A binder at this site on the polymerase beta nucleotidyltransferase domain-containing protein faced a mixed chemical problem: a hydrophobic patch to cover, bordered by carboxylates that are costly to strip of water. The structures here were modelled, and every effect on binding came from a calculation rather than an experiment.

Target: MSKRDKEIIARCAKKYRVSSIYLFGSSLDKNVYNDIDLAVRGIKPEVFFKFYGELLRNLSKPVDLVDLSNKSLFNQIIEEQGVRIYG

Starting nanobody: QLQLVESGGGLVQAGGSMRLSCAASRNIRKYLMGWHRQAPGKQRELVAKILRGLTSYADSVKGRFTISRDNTKNTVYLQMNSLKVEDTAVYYCAAEAPGTTPLYWGQGTQVTVSS

Backbone model:
């Protein structure tokens, strides 16, 4: 992931006061095309879609954003094995 | 709706190998896919899971089992090596989409490991 994209993610995470951001997916999945797969913990529900929209407008690739607030096997593997890139 | 069909189970000698397959009725690219198992008289337990190249395994199978997926074939695999009698169980394929979706389950395939 580019240095510019990392800087944009960190700026947005700080602006929206999120607790942490994890990277997962595209570089680890041989059969998925290049998009930026992110997971966020500690974001207020009322700003989630504003945060997501700002990432979509500013990052260099399509973005999938997952909220880690709910318990699931999906979210658990991201926090266990994903790369923490903010917080 | 997602349908899952397991295959590849059967009888195998201890120390042997077996590969299970799980065919999905739709594209599975964005799903967390997993294998669970239920031995007689025991609760169903998670064996392995995979999401976008992230993998996780139960301690009892680490180093012996490998989960993989082929998104072009909508198929998930469980390669089982160095099989033990304790691995005898019905093996279930499961899928979970992001958010609050329930788990989708296959009907299971029997694996029996004999000495």
């Amino acid at each position: 992931m580019s240095k510019r994209d990392k800087e944009i993610i960190a700026r947005c995470a700080k602006k929206y006061r999120v607790s942490s951001i994890y990277l997962f997916g595209s570089s680890l999945d041989k059969n998925v095309y290049n998009d930026i797969d992110l997971a966020v913990r500690g974001i207020k529900p009322e700003v989630f879609f504003k945060f997501y929209g700002e990432l979509l407008r500013n990052l260099s690739k399509p973005v999938d954003l997952v909220d880690l607030s709910n318990k699931s096997l999906f979210n658990q593997i991201i926090e266990e094995q994903g790369v923490r890139i903010y917080g | 709706q997602l349908q899952l069909v397991e295959s590849g189970g059967g009888l195998v000698q201890a120390g042997g190998s077996m590969r299970l397959s799980c065919a999905a009725s739709r594209n599975i690219r964005k799903y967390l896919m997993g294998w669970h198992r239920q031995a007689p008289g025991k609760q169903r337990e998670l064996v392995a899971k995979i999401l976008r190249g992230l993998t996780s395994y139960a301690d009892s199978v680490k180093g012996r089992f490998t989960i993989s997926r082929d998104n072009t074939k909508n198929t998930v695999y469980l390669q089982m090596n160095s099989l033990k009698v304790e691995d005898t169980a019905v093996y279930y394929c499961a899928a979970e989409a992001p958010g609050t979706t329930p788990l989708y389950w296959g009907q299971g395939t029997q694996v029996t490991v004999s000495s």

Numbering ran sequentially along each chain, without an antibody scheme. Initially, binder Leu32 in CDR1 and Leu51 and Leu54 in CDR2 covered the patch formed by target Phe24, Leu73, Phe74, Ile77 and Ile78. Around it, binder Lys30 paired with target Asp64, binder Arg52 with target Asp37 and Asp64, and binder Lys49 with target Glu80. CDR3 met the start of the helix carrying target Leu73 and Phe74. Each mutant was made from, and compared with, the best nanobody so far, called the working design.

When p.Glu96Asp/p.Leu103Val was made in CDR3, predicted recognition of the target deteriorated. Binder Glu96 had hydrogen-bonded to the backbone of target Leu73 and Phe74, which aspartate only grazed. Binder Leu103 had rested on target Leu73, whereas valine found no steady partner. The hydrogen bond from binder Lys49 to target Gln76 also disappeared. Both shorter side chains probably lacked reach, though their effects could not be separated.

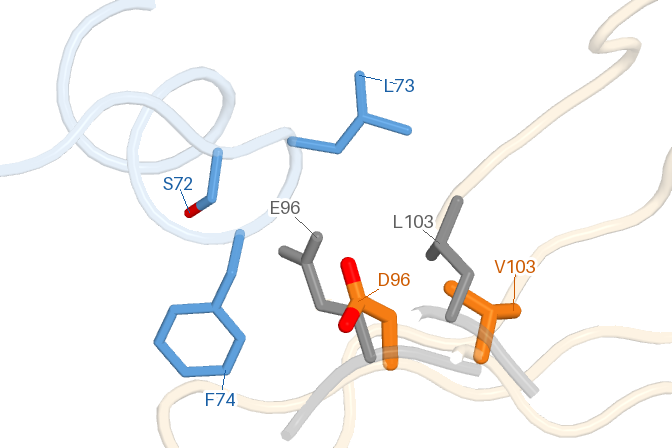
Binder p.Glu96Asp/p.Leu103Val by target Ser72, Leu73 and Phe74, with old side chains gray, new ones orange and target residues blue. These views use one predicted model apiece and draw its polar contacts as dashes; the text follows the consensus of the predictions, so the two can differ.

With p.Ala97Ile in place, computed binding was far weaker than for the working design. The CDR3 alanine had only brushed target Phe74, and the mutant could not be placed reliably on the target. A bulky, branched residue may have disturbed the loop.

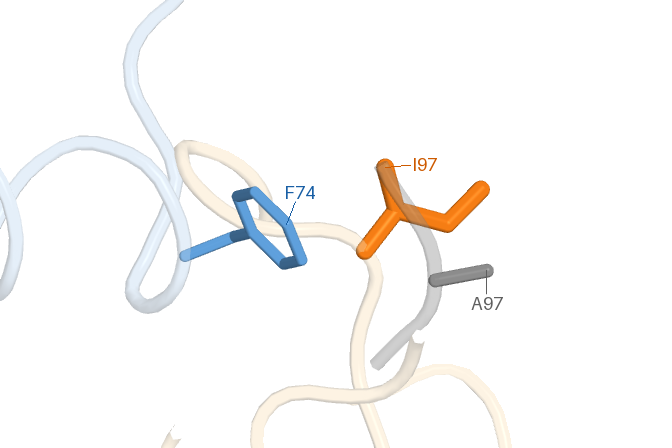
Binder p.Ala97Ile overlaid on the earlier pose, near target Phe74.

Given p.Leu32Val, the binder was expected to bind far worse. The leucine had lain against target Leu73, Phe74 and Ile77, and valine yielded no dependable complex. Although still hydrophobic, it was perhaps too short to cover that face of the helix.

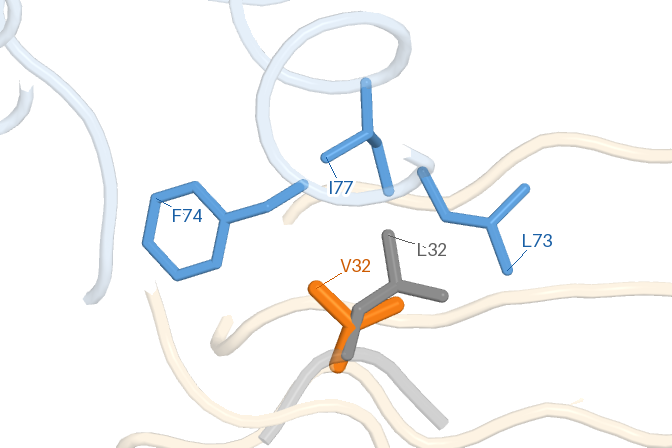
Binder p.Leu32Val facing target Leu73, Phe74 and Ile77.

Once p.Gly53Thr/p.Pro98Ala was made, modelled recognition improved, and this mutant became the working design. In CDR2, threonine lightly touched target Gly25 and Asp29, where glycine had made no lasting contact. In CDR3, alanine kept proline's packing against target Phe74. Both changes could have altered loop flexibility, but the contacts explained little, and neither change could be credited alone.

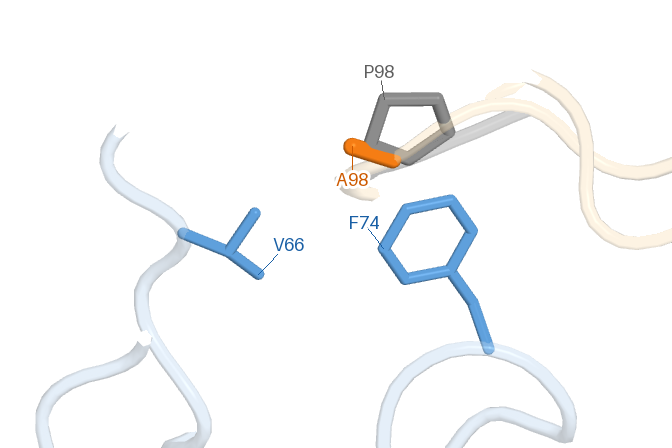
Binder p.Pro98Ala near target Val66 and Phe74.

With p.Thr53Lys/p.Leu54Tyr in place, predicted binding was much weaker. Binder Leu54 had nestled against target Ile77 and Gln81, while binder Thr53 sat at the fringe. The mutant's placement was uncertain, so crowding by the aromatic ring and a poorly accommodated lysine both remained possible causes.

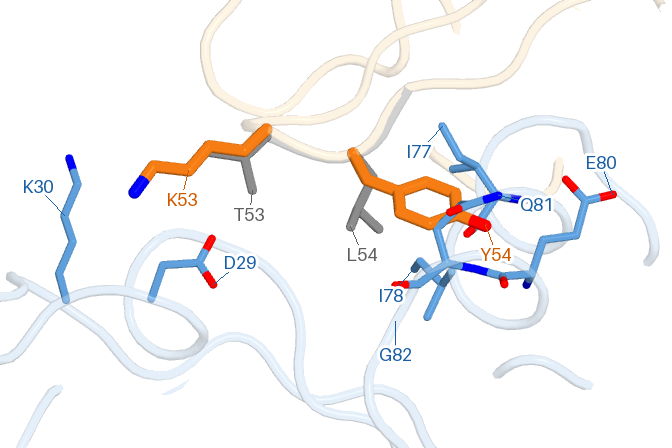
Binder p.Thr53Lys/p.Leu54Tyr overlaid on the earlier pose, near target Asp29, Ile77 and Gln81.

Given p.Leu51Ile/p.Arg52Asn, the binder was predicted to bind far worse, and no convincing complex emerged. Binder Leu51 had sat among target Phe24, Phe74, Ile77 and Ile78. Binder Arg52 had lain over target Phe24 and Gly25 while forming salt bridges to target Asp37 and Asp64. Asparagine lacked that length and charge, and isoleucine branched closer to the backbone; either could have been responsible.

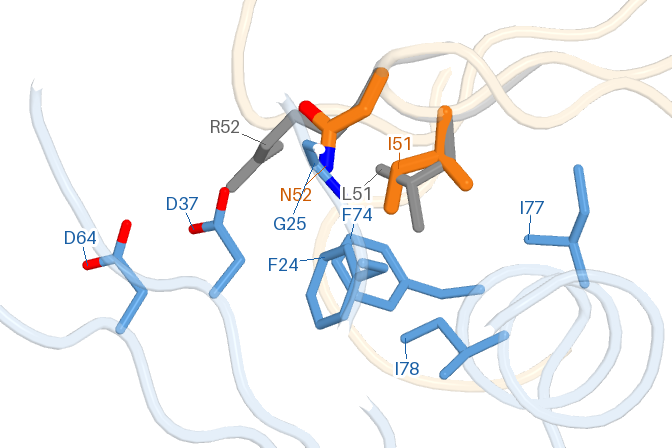
Binder p.Leu51Ile/p.Arg52Asn overlaid on the earlier pose, by target Phe24, Asp37, Asp64 and Phe74.

When p.Thr55Ile was made, computed recognition continued essentially unaltered, and the change was not kept. Either side chain at this CDR2 position only skimmed target Ile77 and Gln81. Neighbouring binder Leu54 gained packing against target Phe24 and Ile78, without evident benefit.

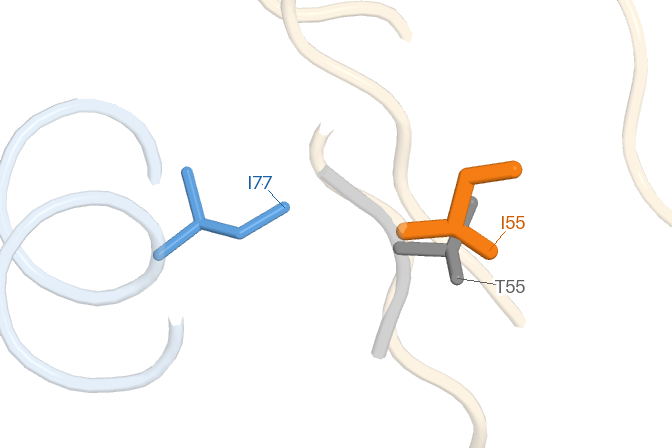
Binder p.Thr55Ile beside target Ile77.

With p.Glu96Ile/p.Ala97Met in place, modelled binding was far weaker, with no trustworthy bound arrangement. An isoleucine side chain could not reproduce glutamate's hydrogen bonds to the backbone of target Leu73 and Phe74. Methionine also added bulk near target Phe74, at a position where enlargement had already fared badly, so both changes were suspect.

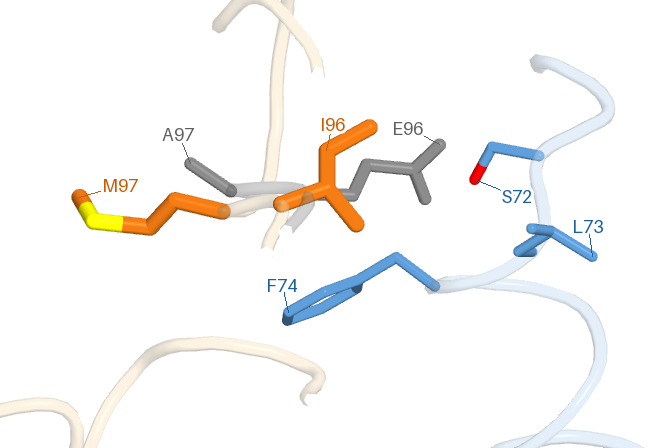
Binder p.Glu96Ile/p.Ala97Met by target Ser72, Leu73 and Phe74.

Given p.Lys49Glu, the binder was expected to bind worse. Glutamate still leaned on target Ile77, but lost lysine's hydrogen bond to target Gln76 and its salt bridge to target Glu80. Putting one carboxylate near another probably turned attraction into repulsion.

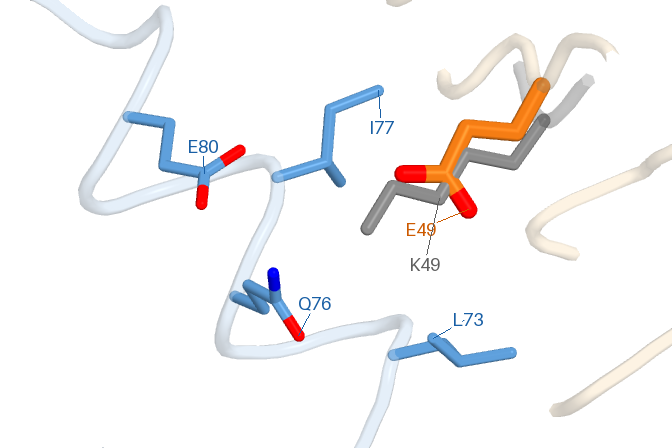
Binder p.Lys49Glu facing target Gln76, Ile77 and Glu80.

After p.Arg29Ser/p.Arg52Gln was made, predicted recognition deteriorated sharply, and the binder's position became uncertain. Binder Arg29 in CDR1 had paired with target Asp35, and binder Arg52 with target Asp37 and Asp64. The shorter, neutral replacements presumably left this acidic cluster poorly compensated, though each one's share was unknown.

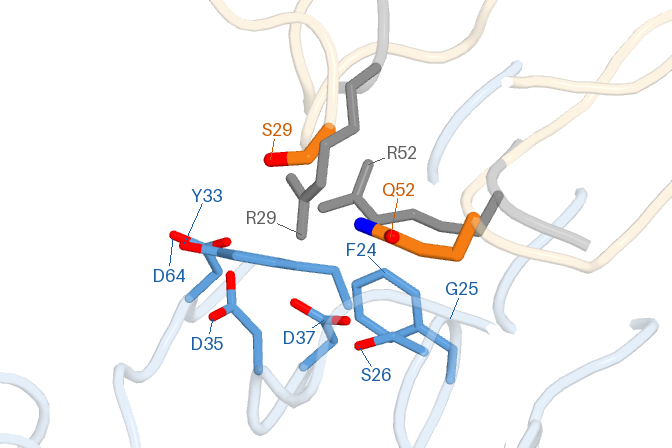
Binder p.Arg29Ser/p.Arg52Gln near target Phe24, Asp35, Asp37 and Asp64.

With p.Leu54Thr in place, computed binding was far weaker than for the working design. Leucine had packed against target Ile77 and Gln81, whereas threonine gave no reliable complex. A small, polar residue here, like the large tyrosine earlier, may have been a poor match for the space leucine filled.

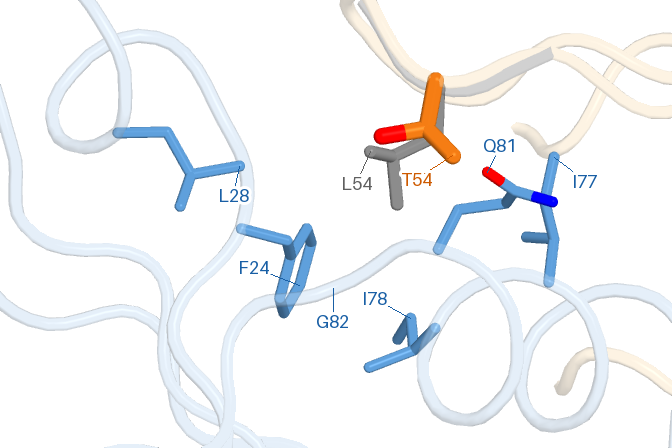
Binder p.Leu54Thr overlaid on the earlier pose, among target Phe24, Ile77 and Gln81.

Given p.Ser56Met, the binder was predicted to bind much worse and could not be positioned with confidence. The CDR2 serine had sat directly against target Ile77. Methionine suited that neighbour chemically, but there was probably too little room for it.

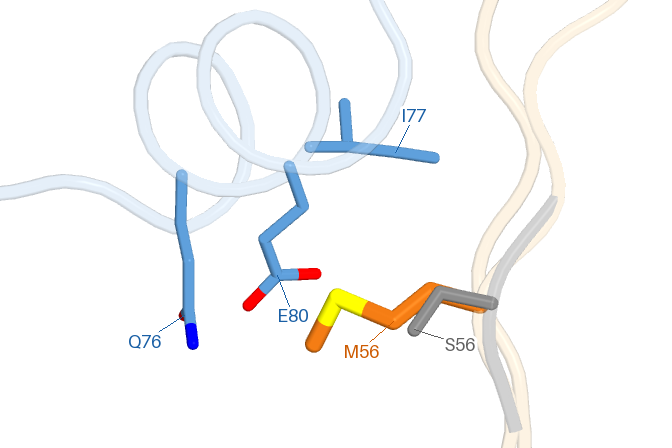
Binder p.Ser56Met overlaid on the earlier pose, by target Gln76, Ile77 and Glu80.

When p.Leu32Met/p.Leu51Tyr was made, modelled recognition deteriorated greatly, leaving no credible binding geometry. Both binder leucines had pressed on target Phe74 and Ile77 in the middle of the patch. A more flexible methionine, a larger tyrosine with a hydroxyl to bury, or both may have spoiled that fit.

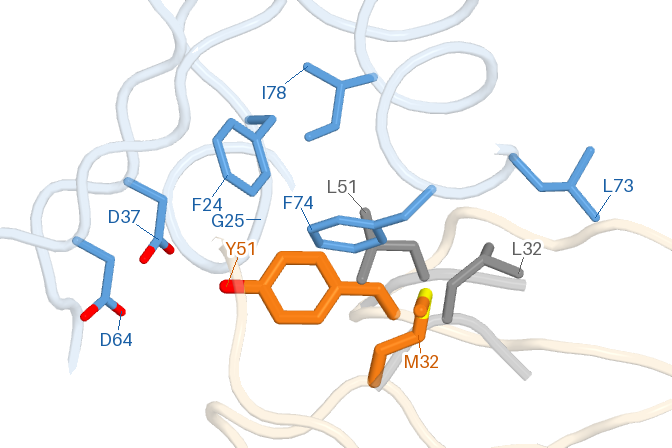
Binder p.Leu32Met/p.Leu51Tyr among target Phe24, Leu73, Phe74 and Ile78.

With p.Glu96Gln in place, predicted binding was stronger, and this mutant became the working design. Glutamine preserved the hydrogen bonds to the backbone of target Leu73 and Phe74, although binder Lys49 lost its bond to target Gln76. No new contact explained the gain. Unlike aspartate or isoleucine, glutamine retained both reach and polarity, and its neutral amide may have been easier to bury than a carboxylate.

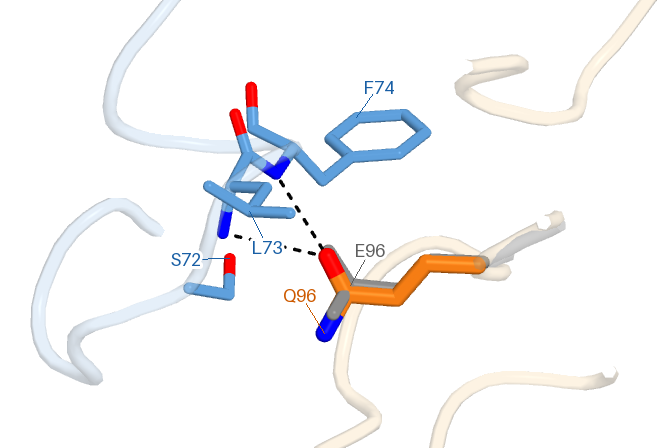
Binder p.Glu96Gln by target Ser72, Leu73 and Phe74.

Given p.Tyr31Phe/p.Lys49Asp, the binder was expected to bind far worse, and its orientation was unresolved. Binder Tyr31 in CDR1 had only grazed target Phe74, while binder Lys49 had rested on target Ile77 and paired with target Glu80. Charge reversal was again a plausible cause, but losing the tyrosine hydroxyl could also have mattered.

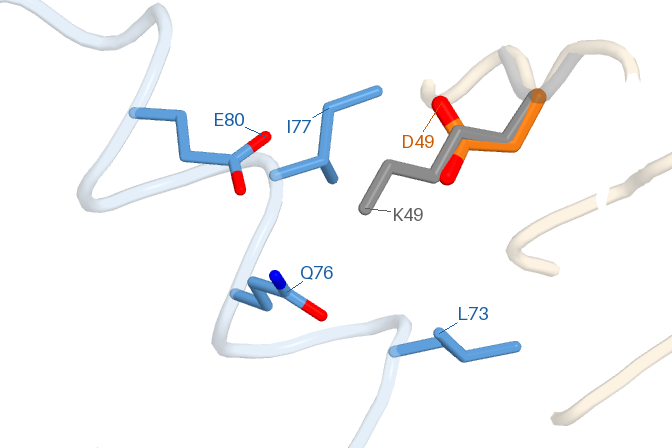
Binder p.Lys49Asp overlaid on the earlier pose, facing target Gln76, Ile77 and Glu80.

Once p.Ala97Gly was made, computed recognition deteriorated. Both residues made only glancing contact with target Phe74, so the contacts offered no explanation. Glycine may have loosened CDR3, where larger residues had perhaps crowded it.

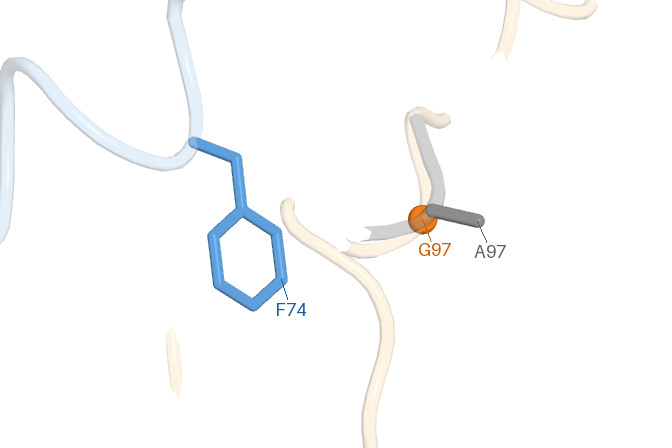
Binder p.Ala97Gly near target Phe74.

With p.Thr55Ile in place, now alongside binder Gln96, predicted binding was about the same as for the working design, so threonine stayed. The position remained marginal to target Ile77 and Gln81, and added packing between binder Leu54 and target Ile78 brought no clear advantage.

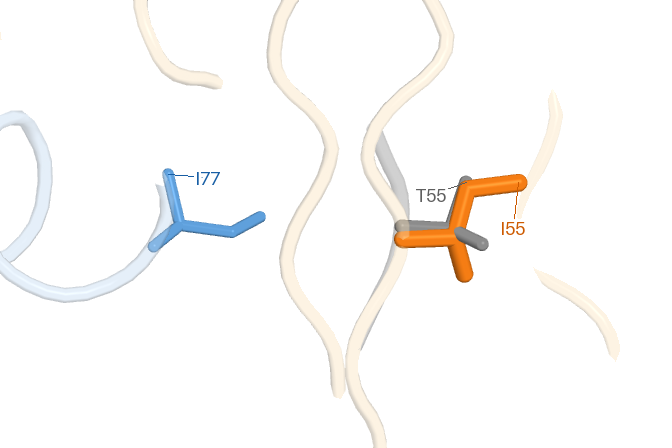
Binder p.Thr55Ile beside target Ile77.

The best design overall carried p.Gly53Thr/p.Glu96Gln/p.Pro98Ala. It was predicted to bind far better than the starting nanobody, with moderate confidence in its modelled interface.

Final nanobody: QLQLVESGGGLVQAGGSMRLSCAASRNIRKYLMGWHRQAPGKQRELVAKILRTLTSYADSVKGRFTISRDNTKNTVYLQMNSLKVEDTAVYYCAAQAAGTTPLYWGQGTQVTVSS

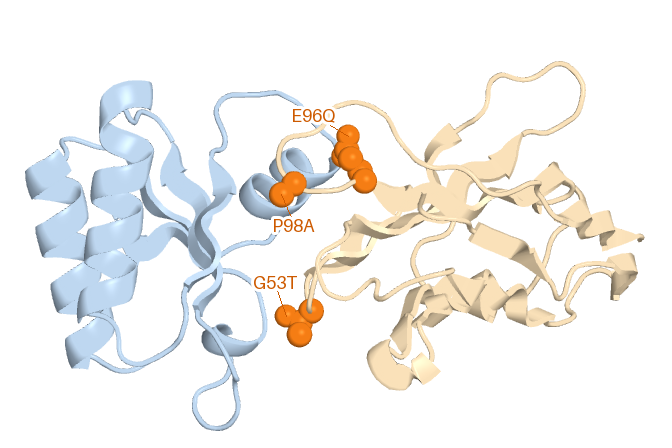
The final complex, with the target pale blue, the binder pale orange and the side chains of p.Gly53Thr/p.Glu96Gln/p.Pro98Ala as orange spheres.

Taken together, the predictions favored leucines at binder positions 32, 51 and 54 over the hydrophobic patch, with positive charges around them: binder Arg29, Lys30 and Arg52 toward the target's aspartates, and binder Lys49 toward target Glu80. Of these binder positions, 29, 51 and 52 were changed only in combinations, and 30 was never varied. At binder position 96 they favored a polar side chain long enough to reach the target backbone, preferably glutamine. Small residues suited binder positions 56 (serine) and 97 (alanine), binder Thr53 and Ala98 were supported as a pair, and position 55 accepted threonine or isoleucine. The predictions argued against shortening or reshaping the binder's central leucines, removing its interface arginines, placing an acid at 49, adding bulk at 56 or 97, and trimming 97 to glycine.